The binder covers a patch of a ubiquitin-like domain-containing protein from Nosematidae, made up of an exposed strand, one side of a helix and nearby loops.

The target sequence is: MGDNSKINDQEKITLKIQDQDGSTLEFKVKKNVTFRKILKTFADNVHKNPNELRLTFNGKVLGLDETPDLRNMEDGDELEVFALQVGGSYIKYFFYLFFMIDFFHKTR

The starting antibody Fv is: VH: EVQLQQSGGELAKPGASVKMSCKSSGYTPTIYKDHWAKQAAGAGLEWIGYIIPDLDVIAYNAAFKGKATLAADKSSSTAYMAAAALTSEDSAVYYCARTLESGARYWGQGTTLTVSS VL: DVLMTQAPLTLPVSLGDQASISCRSSQAVVDSNGENYLEWYLQKPGQSPALLIYKASNRQSGVPDRFSGSGSGTDFTLKISRVEAEDLGVYYCFQSLKLPHTFGGGTKLEIK

Here is the predicted structure of the unmutated complex.
């Protein structure tokens, strides 16, 4: 009864993490490691700033203080890294969305 | 200085598997990468992948995915590369190399693999 | 994959000459901090590659100062100010910024 957390602390799973350039790293991690640590390790090894990146699983952004245990991840699960596009993309999306909303509102 | 000593040459039959080793000596910081590269006779160098033993992180060249498997034993400061389902195209000299955080890199002497039918 | 293109493929020299070897990458191999992840190797016949230059311009310990590396981004150069017989062999550039890491095709430095 009492040693389930001890077993979880020692059990490692392999996560495959791929960025938008197609670079893939395999991480053998304990299920209680934070995604903050995983993302920092990935960023350091591909020479990027972790503050400019997001780690995702099944298309959803992972919280940096969450863990594989919390997300029920299994051996062989695949994660993706996306770069934040600072500045220009938000401006583009804002103007695009504004134009589409304005267009529909006026209906001609 | 880091020195890398690779295991002896291998003669294998098609379809077999081999496992090579790369043992390092000398002082090394906690974080380092052990790379593997292939050089067929008369050819250039091709990067296979690396392992970061202290972090349990592995990178593979897609061309070697499924062919090569990288591993390390931190306690013996030894990196390993296994190659499976060998063909004559796997005949080459295989090198290991260690990259330190400074960017400096040290190479082993190479292990010759000959796959003969 | 980042294609590394070296020129020339063969460089005949006389001892004492200056030699210059070019390496161009199909993508930038410089990070946001301006560090270039570009290395130069010399491989003599029957030997392993020996690192000469790392991060484009830093000499590995024990490498003579007649070797110098320069360049940034996509264009890199290795220069040998006075070629000696021990400098003969095949020179490779190598990028370690992008995965997979890739080598250039090599430049054979040989006597005329």
């Amino acid at each position: 009864m009492g040693d389930n957390s001890k077993i979880n602390d020692q059990e490692k799973i392999t996560l495959k993490i791929q960025d938008q350039d197609g670079s893939t790293l395999e991480f053998k991690v304990k299920k209680n490691v934070t995604f903050r640590k995983i993302l920092k390790t990935f960023a350091d090894n591909v020479h990027k700033n972790p503050n400019e990146l997001r780690l995702t699983f099944n298309g959803k952004v992972l919280g940096l203080d969450e863990t594989p245990d919390l997300r029920n991840m299994e051996d062989g699960d695949e994660l993706e890294v996306f770069a934040l596009q600072v500045g220009g993309s938000y401006i583009k999306y804002f103007f695009y969305l504004f134009f589409m909303i304005d267009f529909f509102h006026k209906t001609r | 200085e880091v020195q890398l000593q690779q295991s002896g040459g291998e003669l294998a039959k098609p379809g077999a598997s081999v496992k090579m080793s790369c043992k390092s000596s000398g002082y090394t910081p906690t974080i380092y990468k052990d790379h593997w590269a292939k050089q067929a006779a008369g050819a250039g160098l091709e990067w296979i992948g690396y392992i970061i033993p202290d972090l349990d992180v592995i990178a593979y060249n897609a061309a070697f995915k499924g062919k090569a498997t990288l591993a390390a034993d931190k306690s013996s400061s030894t990196a390993y590369m296994a190659a499976a389902a060998l063909t004559s195209e796997d005949s080459a000299v295989y090198y290991c190399a260690r990259t330190l955080e400074s960017g400096a890199r040290y190479w082993g002497q190479g292990t010759t693999l000959t796959v003969s039918s | 994959d980042v294609l590394m293109t070296q020129a020339p493929l063969t460089l005949p020299v006389s001892l004492g000459d200056q030699a210059s070897i070019s390496c161009r990458s199909s993508q930038a191999v410089v990070d946001s901090n301006g560090e270039n992840y570009l290395e130069w190797y010399l491989q003599k016949p029957g030997q392993s590659p020996a690192l000469l230059i790392y991060k484009a311009s830093n000499r590995q310990s024990g490498v003579p100062d007649r070797f110098s590396g320069s360049g940034s981004g996509t264009d890199f150069t290795l220069k040998i100010s006075r070629v000696e017989a021990e400098d003969l062999g095949v020179y490779y550039c190598f990028q370690s910024l992008k995965l997979p890491h890739t080598f250039g095709g090599g430049t054979k430095l040989e006597i005329k």

Every structure and outcome here reflects how a predictive model sees the interface, and none was measured at the bench. The prefixes H: and L: mark the binder's heavy and light chains, and unprefixed residues belong to the target. Numbering runs sequentially along each chain.

At the start, CDR-H2 lies along the strand, with backbone hydrogen bonds from H:D56 to K28 and from H:I58 to E26. H:D56 also forms a salt bridge with K12, and H:V57 rests against L25 and F27. In CDR-L3, L:L99 covers S23 and L25, while L:L97 meets the loop residue H47. L:Y37, in CDR-L1, leans on H47 and hydrogen-bonds to it.

What happens with L:Y37Q + L:L97T + L:L99Y? The mutant comes out far behind the parent sequence in the prediction. Two side chains around H47 become smaller and more polar, and the one over S23 and L25 grows. No reliable pose emerges, so the new contacts are unknown.

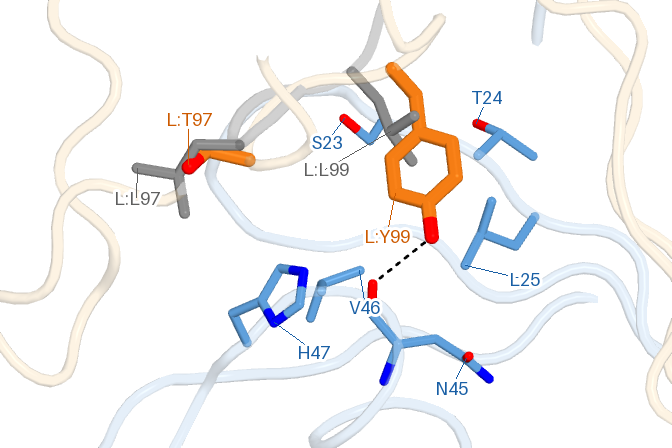
L:L99Y and L:L97T are shown near S23, L25 and H47, with old side chains gray, new ones orange and target residues blue. Only one of the repeated predictions is pictured each time, with dashes for its possible hydrogen bonds; the description keeps to bonds found in a majority of the models.

How about H:K33R + H:Y50Q + L:Y37F + L:L99P? This one finishes about level, and the parent sequence stays. The pose shifts: H:R33 makes a salt bridge with D44, and L:P99 gains a backbone hydrogen bond with T24. In exchange, H:Q50 leaves L25, H:D56 loses K12 and K28, and L:F37 touches H47 without a hydrogen bond. Gains and losses may cancel.

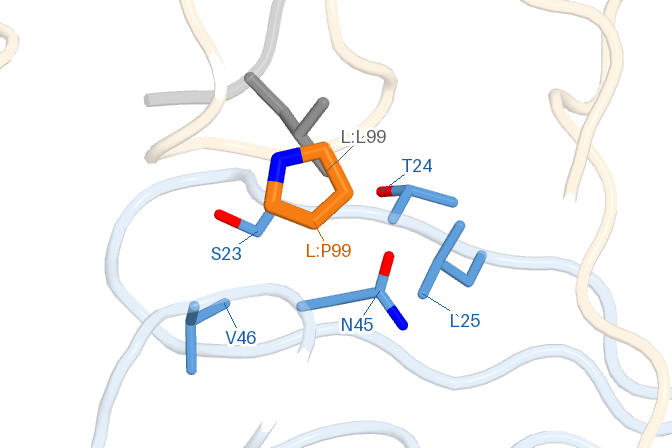
L:L99P is shown with S23, T24, L25, N45 and V46.

Where does H:K33Q + H:D56Y + H:I58H + L:D31T land? Far behind. Both residues that pair with the strand's backbone change, and tyrosine lacks the charge that attracted K12. Without a dependable pose, no single edit can be blamed.

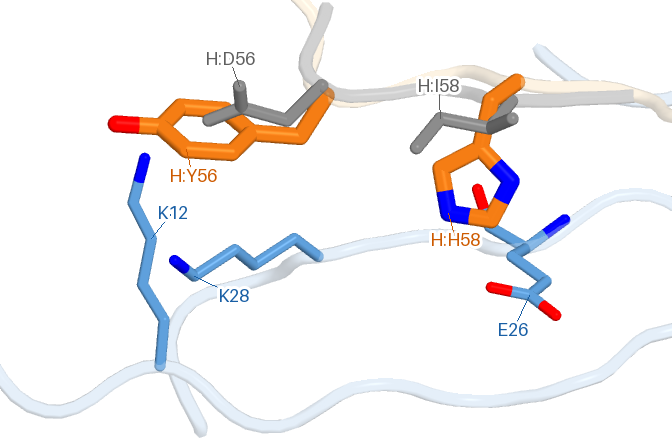
H:D56Y and H:I58H are overlaid on the parent's pose near K12, E26 and K28.

What does H:Y50L + H:D56L + L:L97P + L:L99N do? It drops far behind in the prediction, with no convincing placement on the target. Side chains that met L25, K12 and H47 all change together, so their effects cannot be separated.

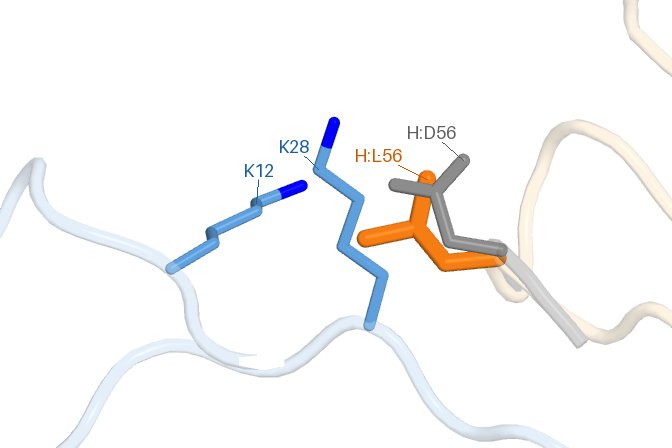
H:D56L is overlaid on the parent's pose beside K12 and K28.

And H:I58P + L:S96L + L:L97D + L:L99R? The mutant trails by a wide margin, its pose uncertain. Proline has no backbone NH and may disturb pairing with E26, while two charges replace leucines that lay against H47 and L25. Either could contribute.

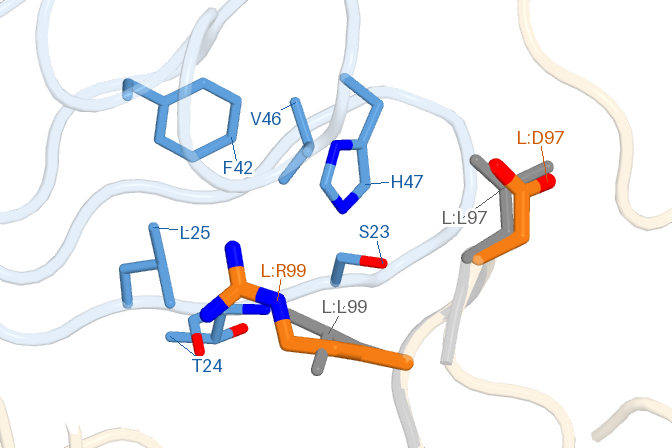
L:L99R and L:L97D are overlaid on the parent's pose near S23, L25 and H47.

How does H:K33L + H:D56W + H:V57K fare? It comes out far behind, and the model cannot place it reliably. Lysine may be a poor partner for the hydrophobic L25 and F27, though the other two edits could matter as much.

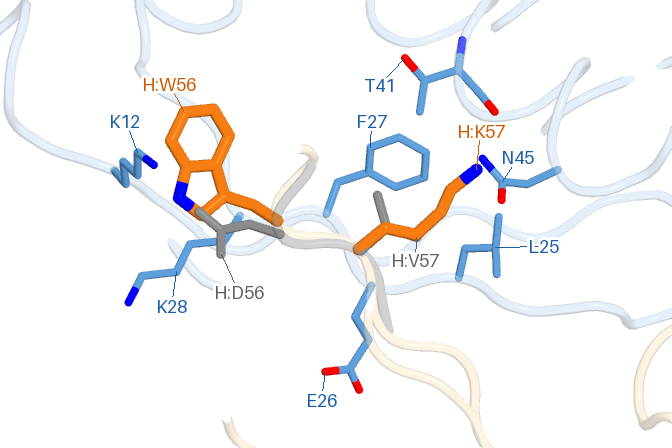
H:D56W and H:V57K are overlaid on the parent's pose near K12, L25, F27 and K28.

What follows from H:D56Q + H:I58P + L:Y37D? The prediction puts it far behind, without a trustworthy pose. Possible causes include proline in the segment pairing with E26 and removal of the aromatic ring beside H47.

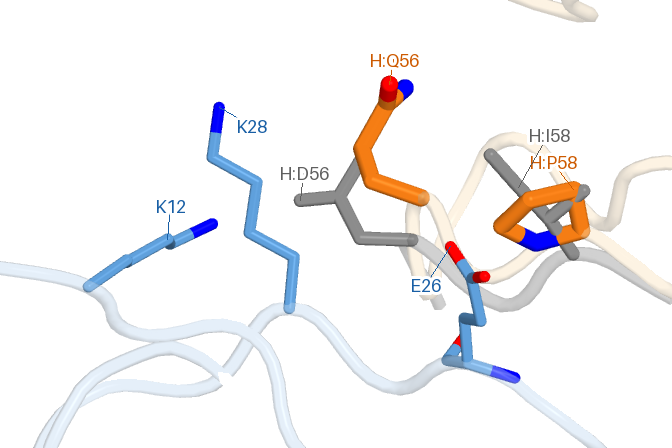
H:D56Q and H:I58P are overlaid on the parent's pose beside K12, E26 and K28.

What about H:D56N + L:N33S + L:L97F + L:L99Q? This mutant comes out far ahead and becomes the parent sequence. H:N56 gives up the K12 salt bridge but keeps its contacts with K28. L:F97 brings an aromatic ring to H47. L:Q99 stays against S23 and trades contact with L25 for a hydrogen bond to the T24 backbone, a natural partner for an amide. H:Y50 also leaves L25, and neither L:N33 nor L:S33 steadily touches the target. The CDR-L3 edits plausibly explain the gain, but neither is tested alone.

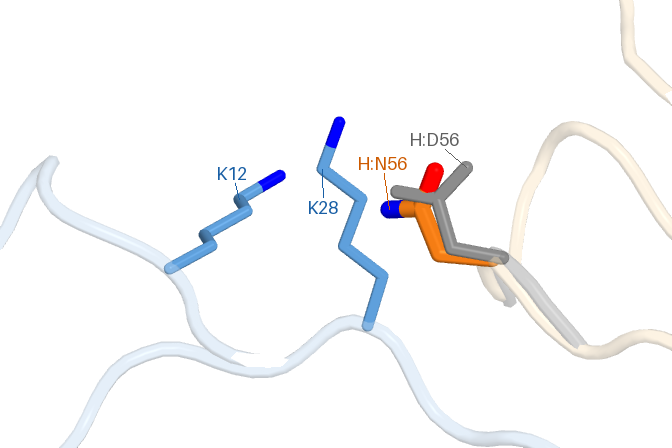
H:D56N is shown beside K12 and K28.

Where does adding H:L55E + H:I58F + L:S96D lead? It comes out ahead, and all three edits are carried forward. H:F58 keeps the backbone bond to E26 and now also lies against that residue. H:E55 presses on T41, which leucine only grazed, and L:D96 preserves serine's backbone hydrogen bond to H47. The framework residue H:K65 gains a salt bridge with E26. Fuller coverage of E26 may be what helps.

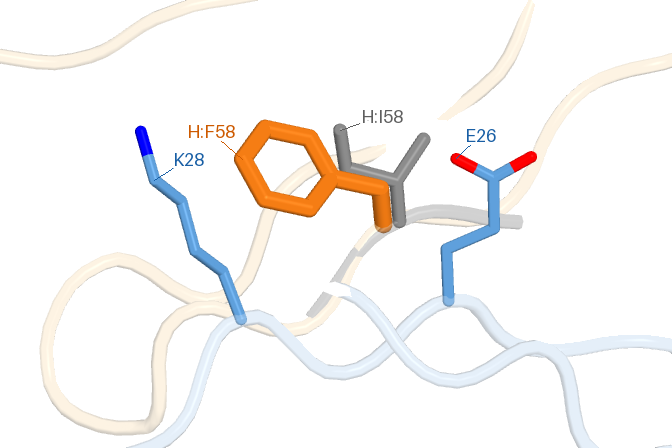
H:I58F is shown with E26 and K28.

What does H:K33L do alone? It falls far behind in the prediction. In the parent sequence, this CDR-H1 lysine hydrogen-bonds to N45 on the helix. A leucine side chain cannot, and the mutant has no reliable pose, suggesting that a polar contact matters here.

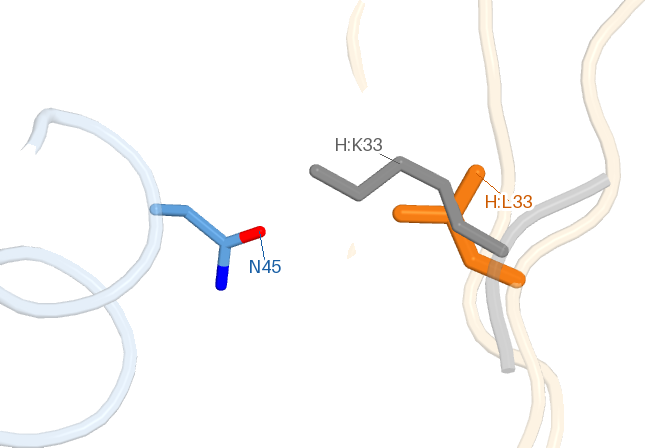
H:K33L is overlaid on the parent's pose next to N45.

How does H:N56Q + H:F58I + L:D31E + L:F97G compare? It comes out behind. H:Q56 adds a hydrogen bond to K12 and L:E31 moves against H47, but H:I58 keeps only the backbone bond to E26, and L:G97 scarcely reaches H47. Losing two rings probably outweighs the additions.

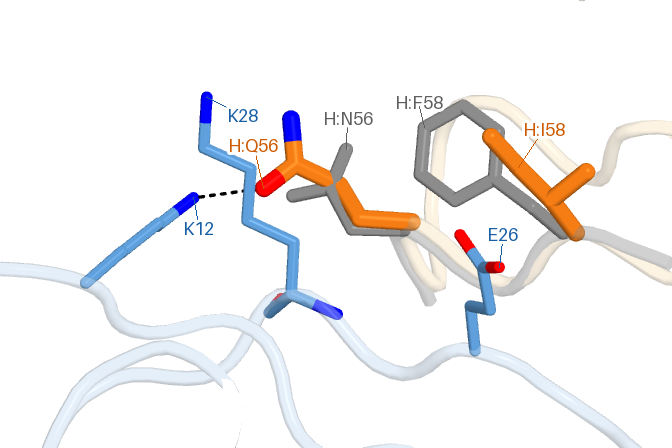
H:N56Q and H:F58I are shown with K12, E26 and K28.

What if the only edit is L:Y37M? The mutant ends up far behind. Methionine still touches H47, and L:D31 joins it there, but the ring and its hydrogen bond are gone. Since phenylalanine appeared here in a mutant that finished level, the ring may be the greater loss.

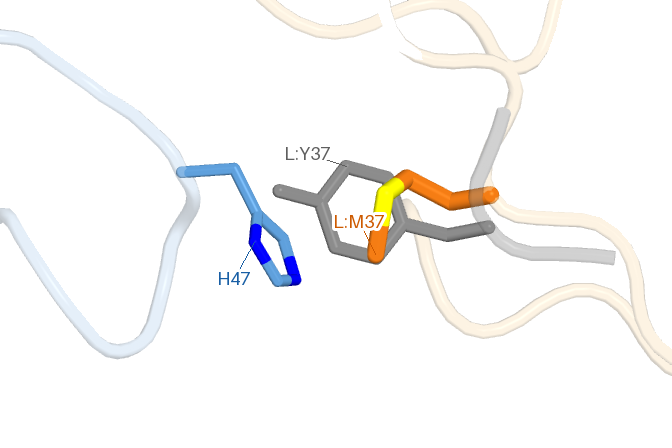
L:Y37M is shown beside H47.

What comes of H:E55L, which restores the starting residue? It comes out ahead and joins the parent sequence. Leucine only brushes T41, where glutamate made closer contact, so the contacts do not explain the gain. Perhaps holding a charge against the helix carries a cost. The earlier advance apparently came despite H:L55E.

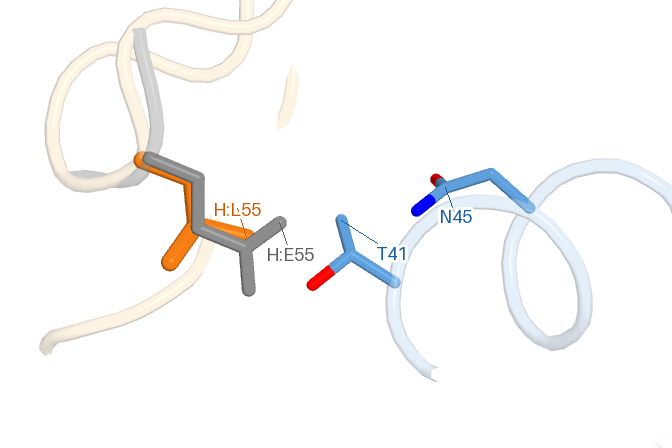
H:E55L is shown with T41 and N45.

How does the model receive H:N56W? It places the mutant far behind. Tryptophan keeps both the backbone bond and the packing with K28, and H:Y50 even gains a hydrogen bond to N45. These contacts leave the loss unexplained, although a bulky ring may sit poorly between the target's lysines.

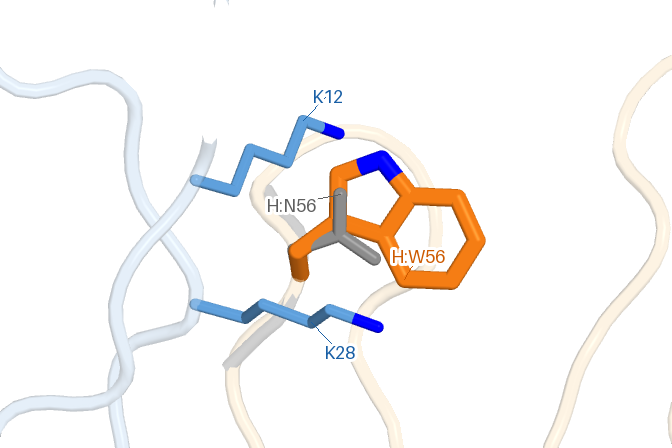
H:N56W is shown near K12 and K28.

And H:F58L? This comes out behind. The backbone bond to E26 survives, but leucine, like isoleucine, lacks phenylalanine's additional packing there. A broad, flat ring seems to cover that residue better.

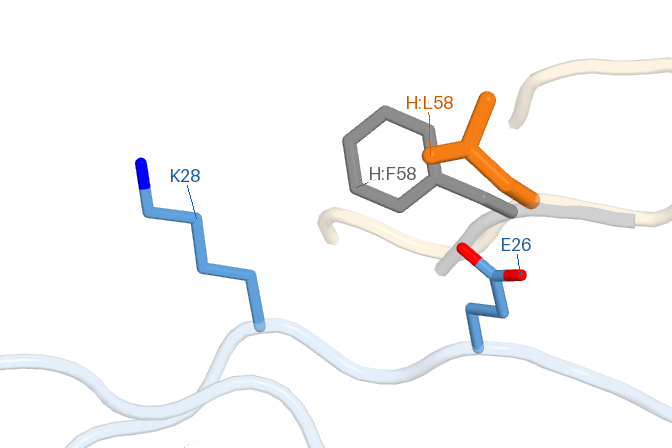
H:F58L is shown beside E26 and K28.

What results from H:D54E + H:N56E + H:A104I + L:Q99L? It is roughly a tie, so the parent sequence stands. H:E56 forms a salt bridge with K12, while L:L99 exchanges the T24 hydrogen bond for contact with L25. The other two edited positions make no steady contact before or after. Elsewhere, H:Y50 bonds to N45 and L:K98 pairs with D21, but L:Y37 loses its hydrogen bond to H47. These changes may offset one another.

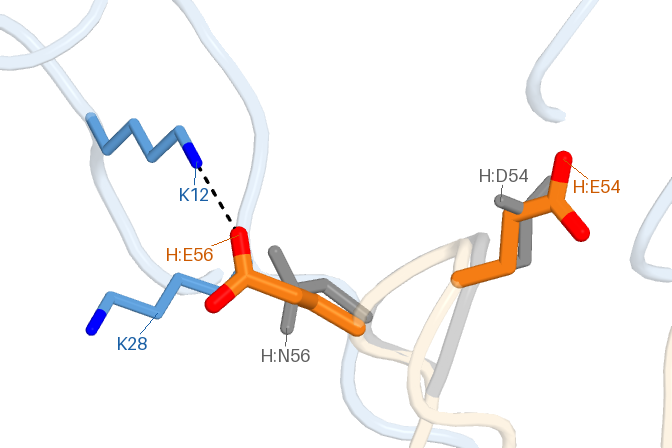
H:N56E and H:D54E are shown with K12 and K28.

What does H:N56D do by itself? It draws about level and is not kept. Aspartate retains the K28 contacts and restores the K12 salt bridge, which therefore seems to add little to predicted binding. This also suggests that H:D56N contributed little to the earlier large gain.

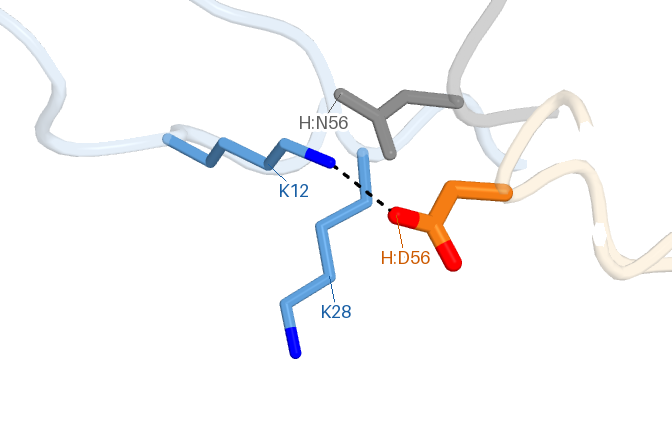
H:N56D is shown next to K12 and K28.

The best design overall is thus the mutant produced by H:E55L. It differs from the start by H:D56N + H:I58F + L:N33S + L:S96D + L:L97F + L:L99Q and comes out far ahead of it, with a confidently predicted interface.

Its sequence is: VH: EVQLQQSGGELAKPGASVKMSCKSSGYTPTIYKDHWAKQAAGAGLEWIGYIIPDLNVFAYNAAFKGKATLAADKSSSTAYMAAAALTSEDSAVYYCARTLESGARYWGQGTTLTVSS VL: DVLMTQAPLTLPVSLGDQASISCRSSQAVVDSSGENYLEWYLQKPGQSPALLIYKASNRQSGVPDRFSGSGSGTDFTLKISRVEAEDLGVYYCFQDFKQPHTFGGGTKLEIK

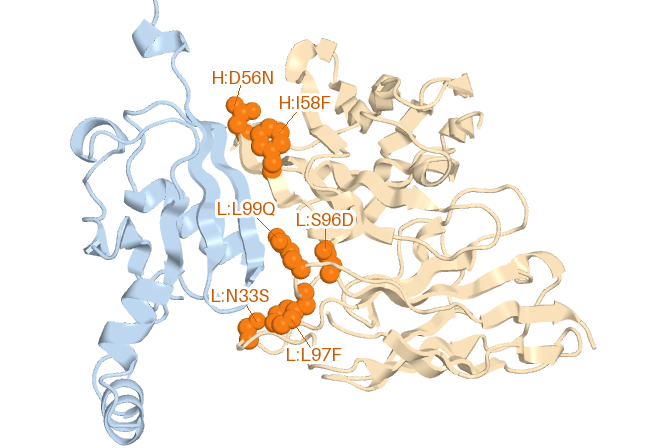
The whole final complex is shown with the target pale blue, the binder pale orange and side chains that differ from the start as orange spheres.

So what does this target want from a binder? Along the strand, the predictions favor a CDR-H2 that pairs its backbone with E26 and K28. That means a small polar residue, asparagine or aspartate, at H:56 and phenylalanine at H:58. The best design also keeps hydrophobic H:V57 over L25 and F27, H:Y50 against L25 and the amide of L:Q99 on the T24 backbone, though none is tested singly.

At the helix, the predictions favor a hydrogen-bond donor at H:33 for N45, and leucine over glutamate at H:55. Around H47 they favor aromatic rings, most clearly L:Y37 and, less certainly, L:F97. They argue against leucine at H:33, tryptophan at H:56, and replacing the rings at H:58 or L:37 with aliphatic side chains.